# Side-chain swaps in a minibinder against a bacterial HTH hxlR-type domain-containing protein

Target: MGNEQVCVPECGVARFLMLLDGPWATLIVRELLHGPHRFNELVEALPGISAHTLTHRLKRFEAHGLVTRTAYAEIPPRVVYELTPVGLQLRDVLEAMNAWADAVPAPAYEAAMSETGPVQRLAANYARAARLDR

Starting binder: QPPLTESRKERIRRYIRSDMAFLFALLQMAAGGGFSPRTVALIRRNFNELAAHDEWLDQQPAVPDDPDDAAARRRRRRRRRRRR

Predicted starting complex, target first:
């Protein structure tokens, strides 16, 4: 039983990371886990997000079946975004990620997030570049 | 646009840091092999973007929460659940 089970990273982990990439994707999901939102309610909930970025993310989520956009027949029309049943399953996924991250031994986490660590040095460089993205 | 409250700022930063910790743990596991270079690059990119956003958010001014508003929001949520 030489039982190295190789999980091909491009299957599950890569797909997850492509769907929930960047600083906004999981935050948008976390807001929608609280219920349906209009576009401007999401902009208000997510400091610093541009309308262009939010539009692009919501279109991606819709294309991948995580979010639906519903226009109710009102005057003016009420348009809301909400998670699909598949999208709602991300509640348990994100909670498991948080729980696992809390269980990581503090020295390993503290070393990574230390002010002298390679991660914090790279973050400072990206903070300067991120100002240019708006 | 409503002002950024202290509790909203801290909640968002907590989510970002939790996601960063998860991605960092994946990078440590990747050092042992089993991830393609493309997947490692995705993990690094996501981590770095989150780190940049966390630093930007840290620099944003925030106003104190209104204790009465927080309590009122909790009471409204409880009443909505009861009516179900």
């Amino acid at each position: 039983m030489g039982n190295e089970q190789v999980c091909v990273p491009e299957c599950g982990v890569a797909r997850f990371l492509m769907l929930l990439d960047g600083p906004w994707a999981t935050l948008i999901v976390r807001e929608l886990l609280h219920g349906p939102h209009r576009f401007n309610e999401l902009v208000e909930a997510l400091p610093g997000i541009s309308a262009h970025t939010l539009t692009h993310r919501l279109k991606r989520f819709e294309a991948h079946g995580l979010v639906t956009r519903t226009a109710y027949a009102e005057i003016p029309p009420r348009v809301v975004y909400e998670l699909t049943p598949v999208g709602l399953q991300l509640r348990d996924v994100l909670e498991a990620m948080n729980a696992w991250a809390d269980a990581v031994p503090a020295p390993a986490y503290e070393a990574a997030m230390s002010e002298t660590g390679p991660v914090q040095r790279l973050a400072a460089n990206y903070a300067r570049a991120a100002r240019l993205d708006r | 646009q409503p002002p950024l409250t202290e509790s909203r700022k801290e909640r968002i930063r907590r989510y970002i840091r939790s996601d960063m910790a998860f991605l960092f743990a994946l990078l440590q596991m990747a050092a042992g092999g089993g991830f393609s270079p493309r997947t490692v690059a995705l993990i690094r990119r996501n981590f770095n973007e989150l780190a940049a956003h966390d630093e930007w958010l840290d620099q944003q001014p925030a106003v104190p929460d209104d204790p009465d508003d927080a309590a009122a929001r909790r009471r409204r949520r409880r009443r909505r659940r009861r009516r179900r």

All structures and binding outcomes are computed predictions, not measurements.

## Mutant 1

The binder's swaps are Tyr15 to Arg, Ala21 to Gly and Asn46 to Phe. Tyr15 lies against target Leu27 and Arg30, Ala21 meets target Tyr109, and Asn46 hydrogen-bonds to the target's Gly22 backbone. Predicted binding is far weaker than for the starting design. No reliable pose emerges; losing an aromatic surface, helix stability or a hydrogen bond could each contribute.

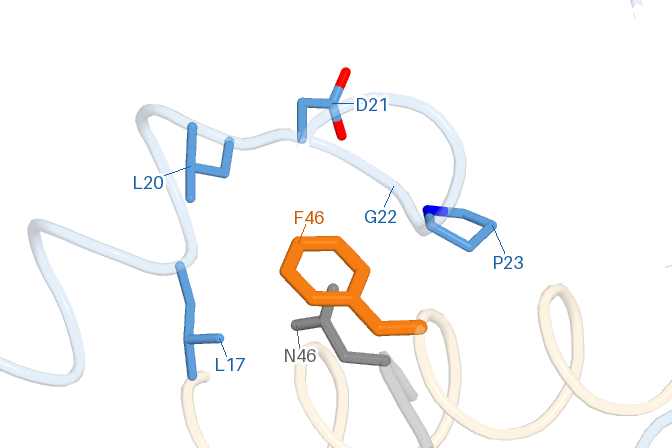
Asn46 to Phe near target Asp21 and Gly22, with the old side chain gray, the new one orange and target residues blue. Only one of the repeated predictions is pictured each time, with dashes for its possible hydrogen bonds; the text follows the consensus of the predictions, so the two can differ.

## Mutant 2

Binder Arg8, hydrogen-bonded to the target's Glu44 backbone, changes to Tyr. Leu50 to Gln and His53 to Trp replace residues covering target Pro23 and, for His53, Trp24. The model suggests that these swaps greatly hurt binding. The placement becomes uncertain, perhaps because this patch accommodates polar glutamine or bulky tryptophan poorly.

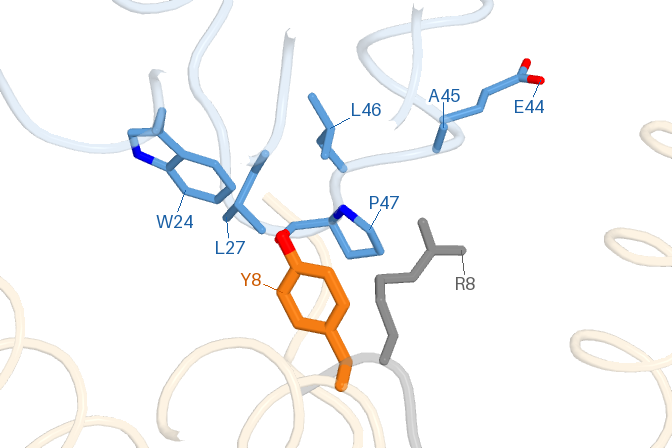
Arg8 to Tyr near target Glu44 and Ala45.

## Mutant 3

Ile16 to Leu alters a first-helix binder residue with no stable target contact. Predicted affinity is higher, and this becomes the running best. Leu16 only grazes target Leu27, but the binder repositions: its Phe24 gains target Tyr126, while its Arg8 hydrogen bond and its Ala21 contact with target Tyr109 disappear. The benefit is probably indirect, possibly reflecting leucine's greater helix propensity.

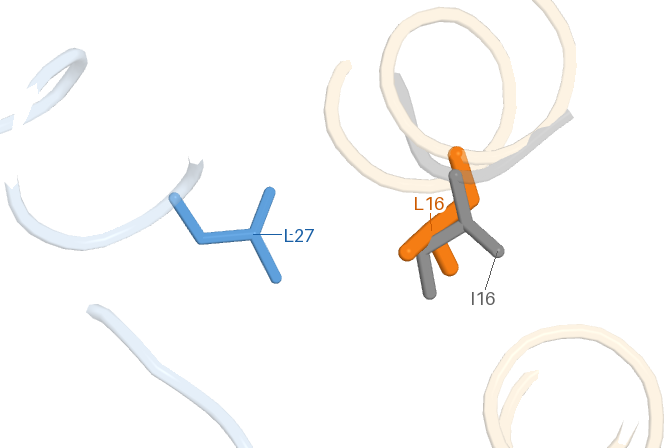
Ile16 to Leu beside target Leu27.

## Mutant 4

Ser18 to Asn replaces a binder residue hydrogen-bonded to target Asn98. Binding is predicted to stay about the same. Asn18 keeps the contact without the bond, and binder Ala21 regains target Tyr109, so the bond appears dispensable.

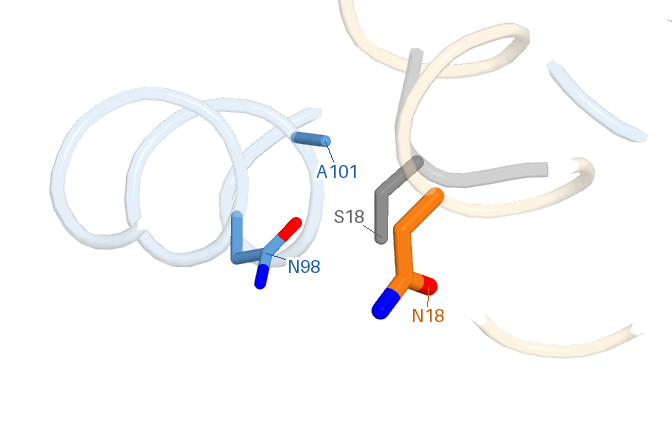
Ser18 to Asn with target Asn98 and Ala101.

## Mutant 5

The binder receives Arg8 to Ser, Arg17 to Lys and Phe24 to Arg. Arg8 brushes target Ala45, Arg17 has no lasting partner, and Phe24 rests on target Tyr109 and Tyr126. Modeled binding strength falls below the running best. In a shifted pose, Ser8 and Lys17 hold no steady contacts and Arg24 retains only Tyr109. Responsibility cannot be assigned to one swap.

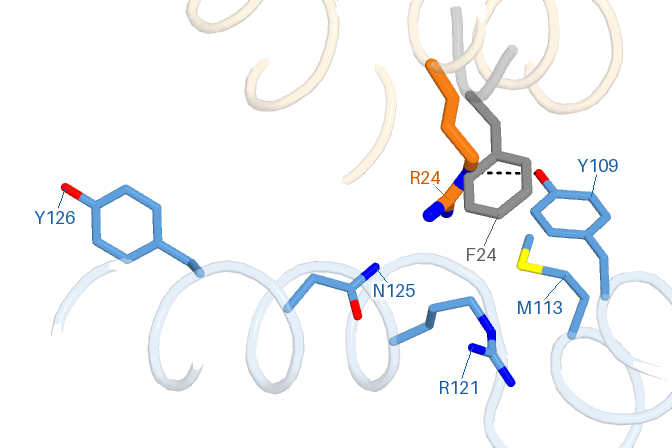
Phe24 to Arg near target Tyr109 and Tyr126.

## Mutant 6

Here the binder carries Arg44 to Leu, Leu50 to Tyr and Arg79 to Ser. Arg44 skims target Ala130, Leu50 covers target Pro23, and Arg79 has no steady contact. The combination is expected to help binding and becomes the running best.

Leu44 settles on target Ala123, while Tyr50 spans target Gly22 and Pro23 and hydrogen-bonds to target Thr26. Ser79 remains unengaged. The pose adjusts, moving binder Phe24 from the two target tyrosines toward Ala112. Both the nonpolar leucine contact and the tyrosine's pairing of ring and hydroxyl plausibly help, although neither is tested alone.

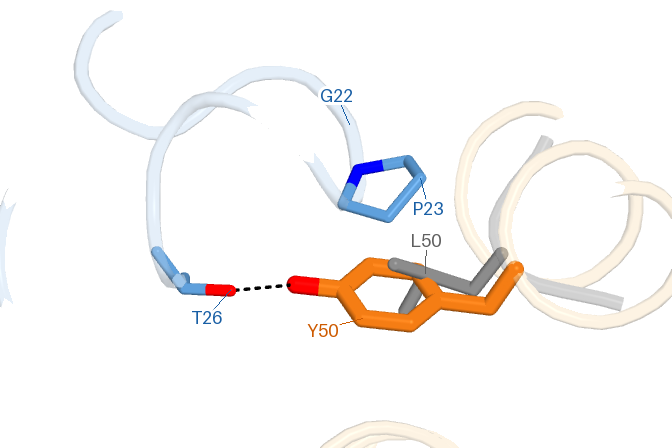
Leu50 to Tyr with target Gly22, Pro23 and Thr26.

## Mutant 7

Leu4 to Val, Arg45 to Tyr and His53 to Arg alter binder residues that, respectively, touch target Pro47, form a salt bridge with target Asp21, and cover target Pro23 and Trp24. Predicted affinity is much lower. No dependable complex is obtained. Tyrosine cannot replace the charge pairing, which may explain part of the loss.

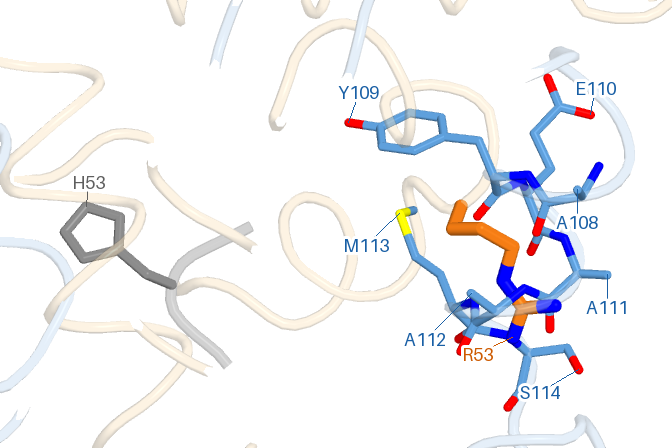
His53 to Arg, laid onto the earlier design's pose, with target Ala108 through Ser114.

## Mutant 8

The binder's swaps are Phe24 to Arg, Gly34 to Ala and Arg38 to Glu. Phe24 contacts target Ala112, Pro118 and Val119; Gly34 and Arg38 lightly touch target Glu10 and Met18, respectively. Binding is predicted to strengthen, making this the running best.

Arg24 lies against target Tyr109, Ala34 still grazes Glu10, and Glu38 has no steady partner. The pose shifts, bringing binder Phe22 and Met29 onto target Trp100 as binder Ala21 leaves it. This repacking may underlie the gain. Arg24 also appears in the weaker mutant 5, so its effect seems to depend on context, or the other swaps decide the result.

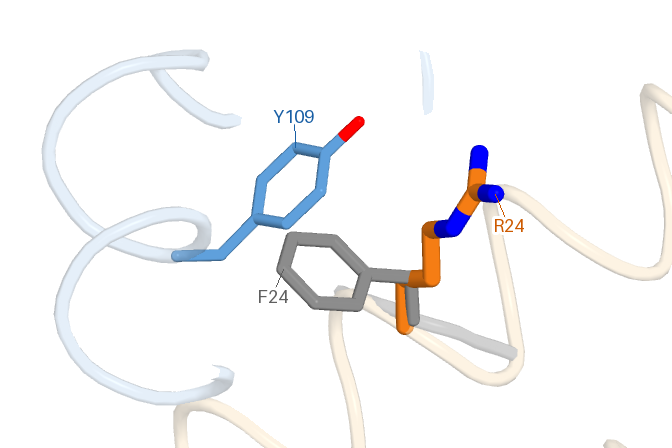
Phe24 to Arg beside target Tyr109, with the old binder laid onto the new pose.

## Mutant 9

Leu27 to Ile changes the binder residue resting on target Val119. Computed binding strength is level with the running best. Isoleucine keeps the contact, suggesting that either nonpolar shape fits.

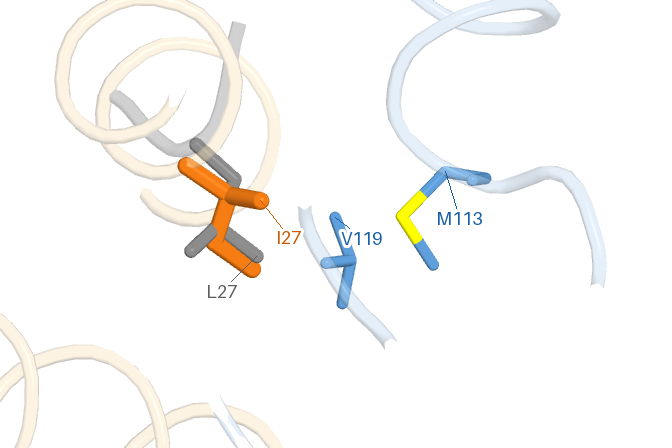
Leu27 to Ile with target Met113 and Val119.

## Mutant 10

The binder takes Leu4 to Val, Tyr15 to Phe and Ser18 to Asn, at positions touching target Pro47, Leu27 and Arg30, and Asn98, respectively. In the model, this set hurts binding. All these contacts persist and leave the decline unexplained.

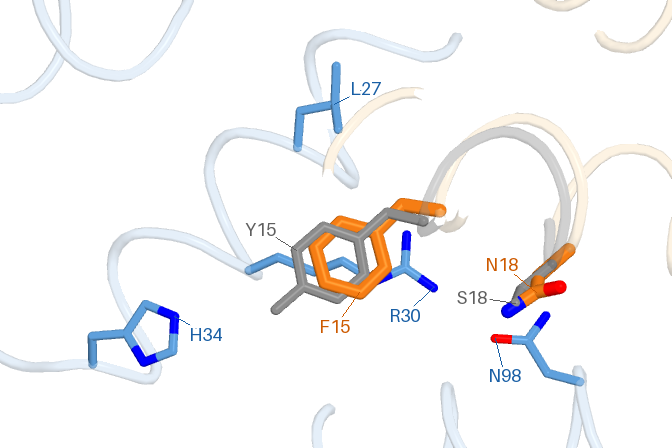
Tyr15 to Phe and Ser18 to Asn near target Leu27, Arg30 and Asn98.

## Mutant 11

Tyr15 to Phe, at the binder's contact with target Leu27 and Arg30, is combined with Asp54 to Leu and Arg80 to Ser, where neither original residue holds a target contact. Predicted affinity is similar to the running best. Phe15 keeps both partners and the other two remain unengaged, so the tyrosine hydroxyl seems unnecessary. With mutant 4, this casts suspicion on Val4 in mutant 10, without isolating it.

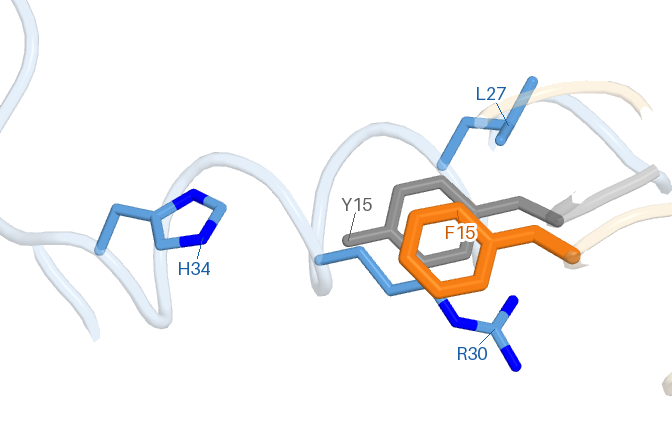
Tyr15 to Phe with target Leu27, Arg30 and His34.

## Mutant 12

Leu44 to Phe enlarges the binder residue on target Ala123. The swap is predicted to leave binding essentially unchanged. The ring meets the same alanine, and its extra bulk apparently adds nothing.

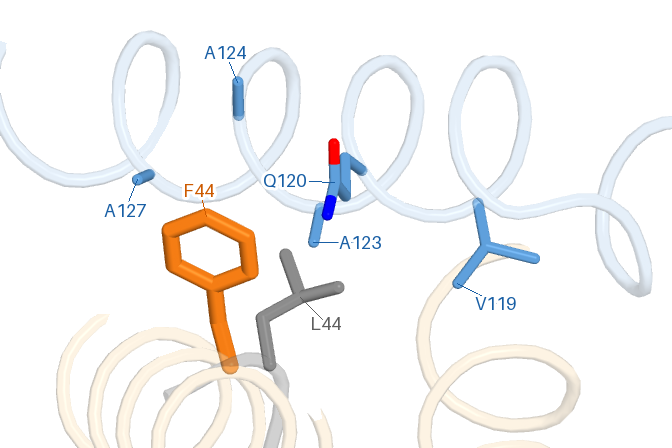
Leu44 to Phe near target Ala123.

## Mutant 13

The binder's swaps are Arg8 to Gln, Tyr15 to Lys and Ser18 to Leu. Arg8 brushes target Ala45 and Pro47, Tyr15 covers target Leu27 and Arg30, and Ser18 meets target Asn98. Modeled binding strength is far below the running best.

Gln8 grazes Pro47, Leu18 keeps Asn98, and Lys15 adds a salt bridge to target Glu31 while retaining both neighbors. However, binder Pro2, Ile12 and Trp56 each lose a contact. The new charge pair apparently cannot offset the looser packing.

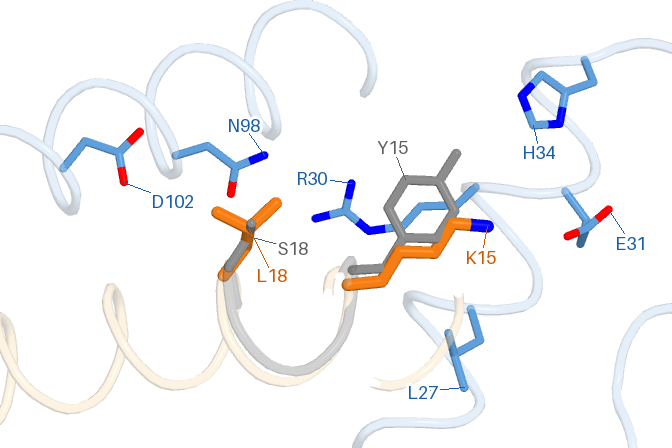
Tyr15 to Lys and Ser18 to Leu near target Arg30, Glu31 and Asn98.

## Mutant 14

Ser18 to Asn, beside target Asn98, accompanies Asp19 to Gln and Tyr50 to Ala. Binder Asp19 and Tyr50 both hydrogen-bond to target Thr26, and Asp19 forms a salt bridge with target Arg30. The model indicates severe harm to binding. No credible pose remains. Since Asn18 was tolerated earlier, removing the charge, the ring or both is the likelier cause.

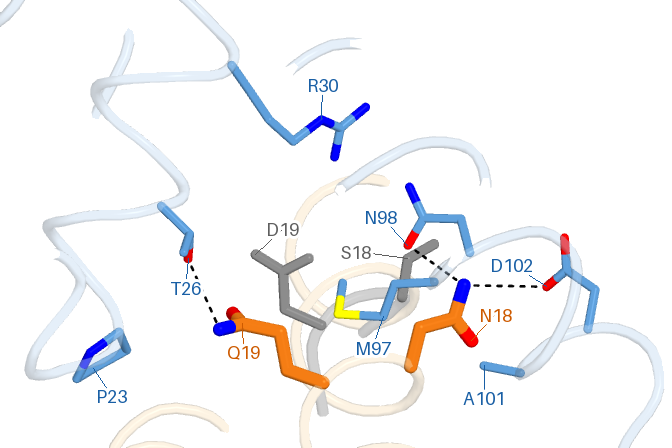
Asp19 to Gln and Ser18 to Asn near target Thr26, Arg30 and Asn98.

## Mutant 15

Leu26 to Lys, Leu27 to Met and Gln28 to Arg alter binder residues touching target Val13, Val119, and Tyr109 and Ala112, respectively. Predicted affinity drops sharply. Met27 keeps its partner, but Lys26 only skims Val13, Arg28 disengages, and binder Phe22 and Met29 leave target Trp100. Added charges probably suit this largely nonpolar surface poorly.

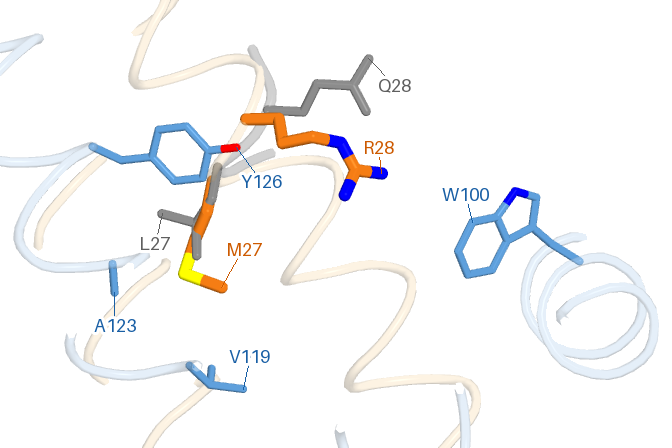
Gln28 to Arg and Leu27 to Met near target Trp100 and Val119, with the old binder laid onto the new pose.

## Mutant 16

The binder receives Tyr15 to Pro, Phe22 to Met and His53 to Val. The original rings contact target Leu27 and Arg30, Met97 and Trp100, and Pro23 and Trp24, respectively. Binding is predicted to weaken greatly. Pro15 and Val53 keep their neighbors, while Met22 trades Trp100 for target Phe16. Proline may distort the first helix, and losing the rings may also matter.

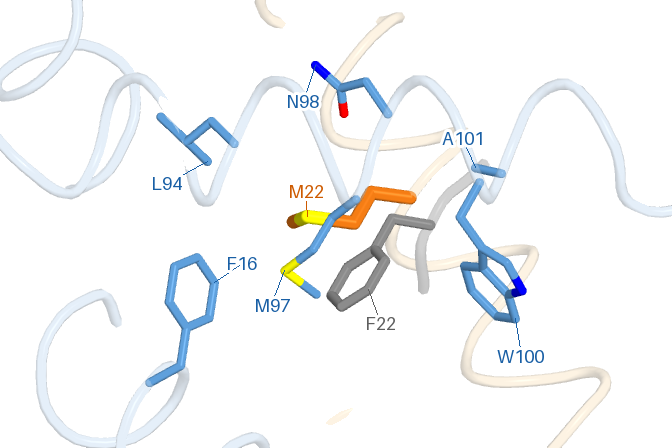
Phe22 to Met near target Phe16, Met97 and Trp100.

## Mutant 17

Ala34 to Lys changes a binder loop residue grazing target Glu10. Computed binding strength matches the running best. Lys34 remains peripheral and forms no salt bridge, which may explain why its charge brings no benefit.

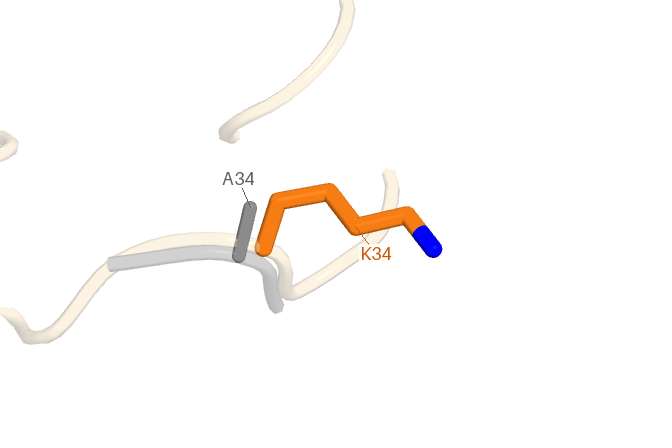
Ala34 to Lys, with no target residue close enough to be drawn.

## The best design and the target's preferences

Mutant 8 is the best overall, with predicted binding far stronger than at the start. It carries Ile16 to Leu, Phe24 to Arg, Gly34 to Ala, Arg38 to Glu, Arg44 to Leu, Leu50 to Tyr and Arg79 to Ser.

Final binder: QPPLTESRKERIRRYLRSDMAFLRALLQMAAGGAFSPETVALILRNFNEYAAHDEWLDQQPAVPDDPDDAAARRRRRRSRRRRR

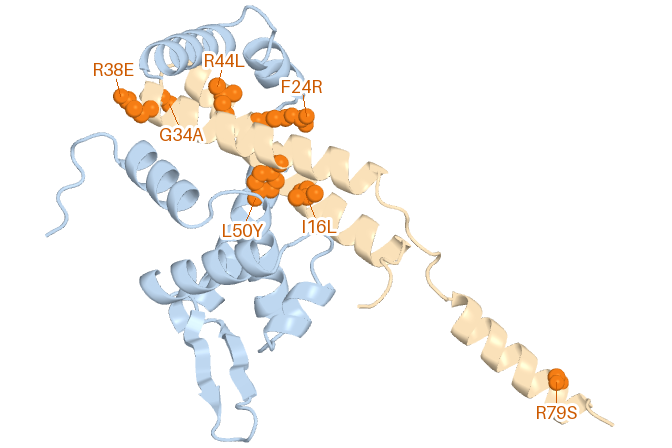
The final complex, with the target pale blue, the binder pale orange and side chains differing from the start as orange spheres.

The predictions favor broad nonpolar packing by the binder's first two helices. That means an aromatic ring at binder position 15 over target Leu27 and Arg30, Phe22 and Met29 against target Trp100, and hydrophobic residues at binder positions 26, 27 and 44 facing target Val13, Val119 and Ala123. Binder Tyr50 and His53 cover target Pro23, and Leu16 seems to help indirectly.

The favored polar contacts pair binder Asp19 with target Thr26 and Arg30, binder Tyr50 with Thr26, binder Asn46 with the target's Gly22 backbone, and binder Arg45 with target Asp21. Most of this evidence comes from combined swaps, so individual contributions remain uncertain. The predictions argue against removing these partners, placing proline in the first helix, or adding charges at binder positions 15, 26 and 28.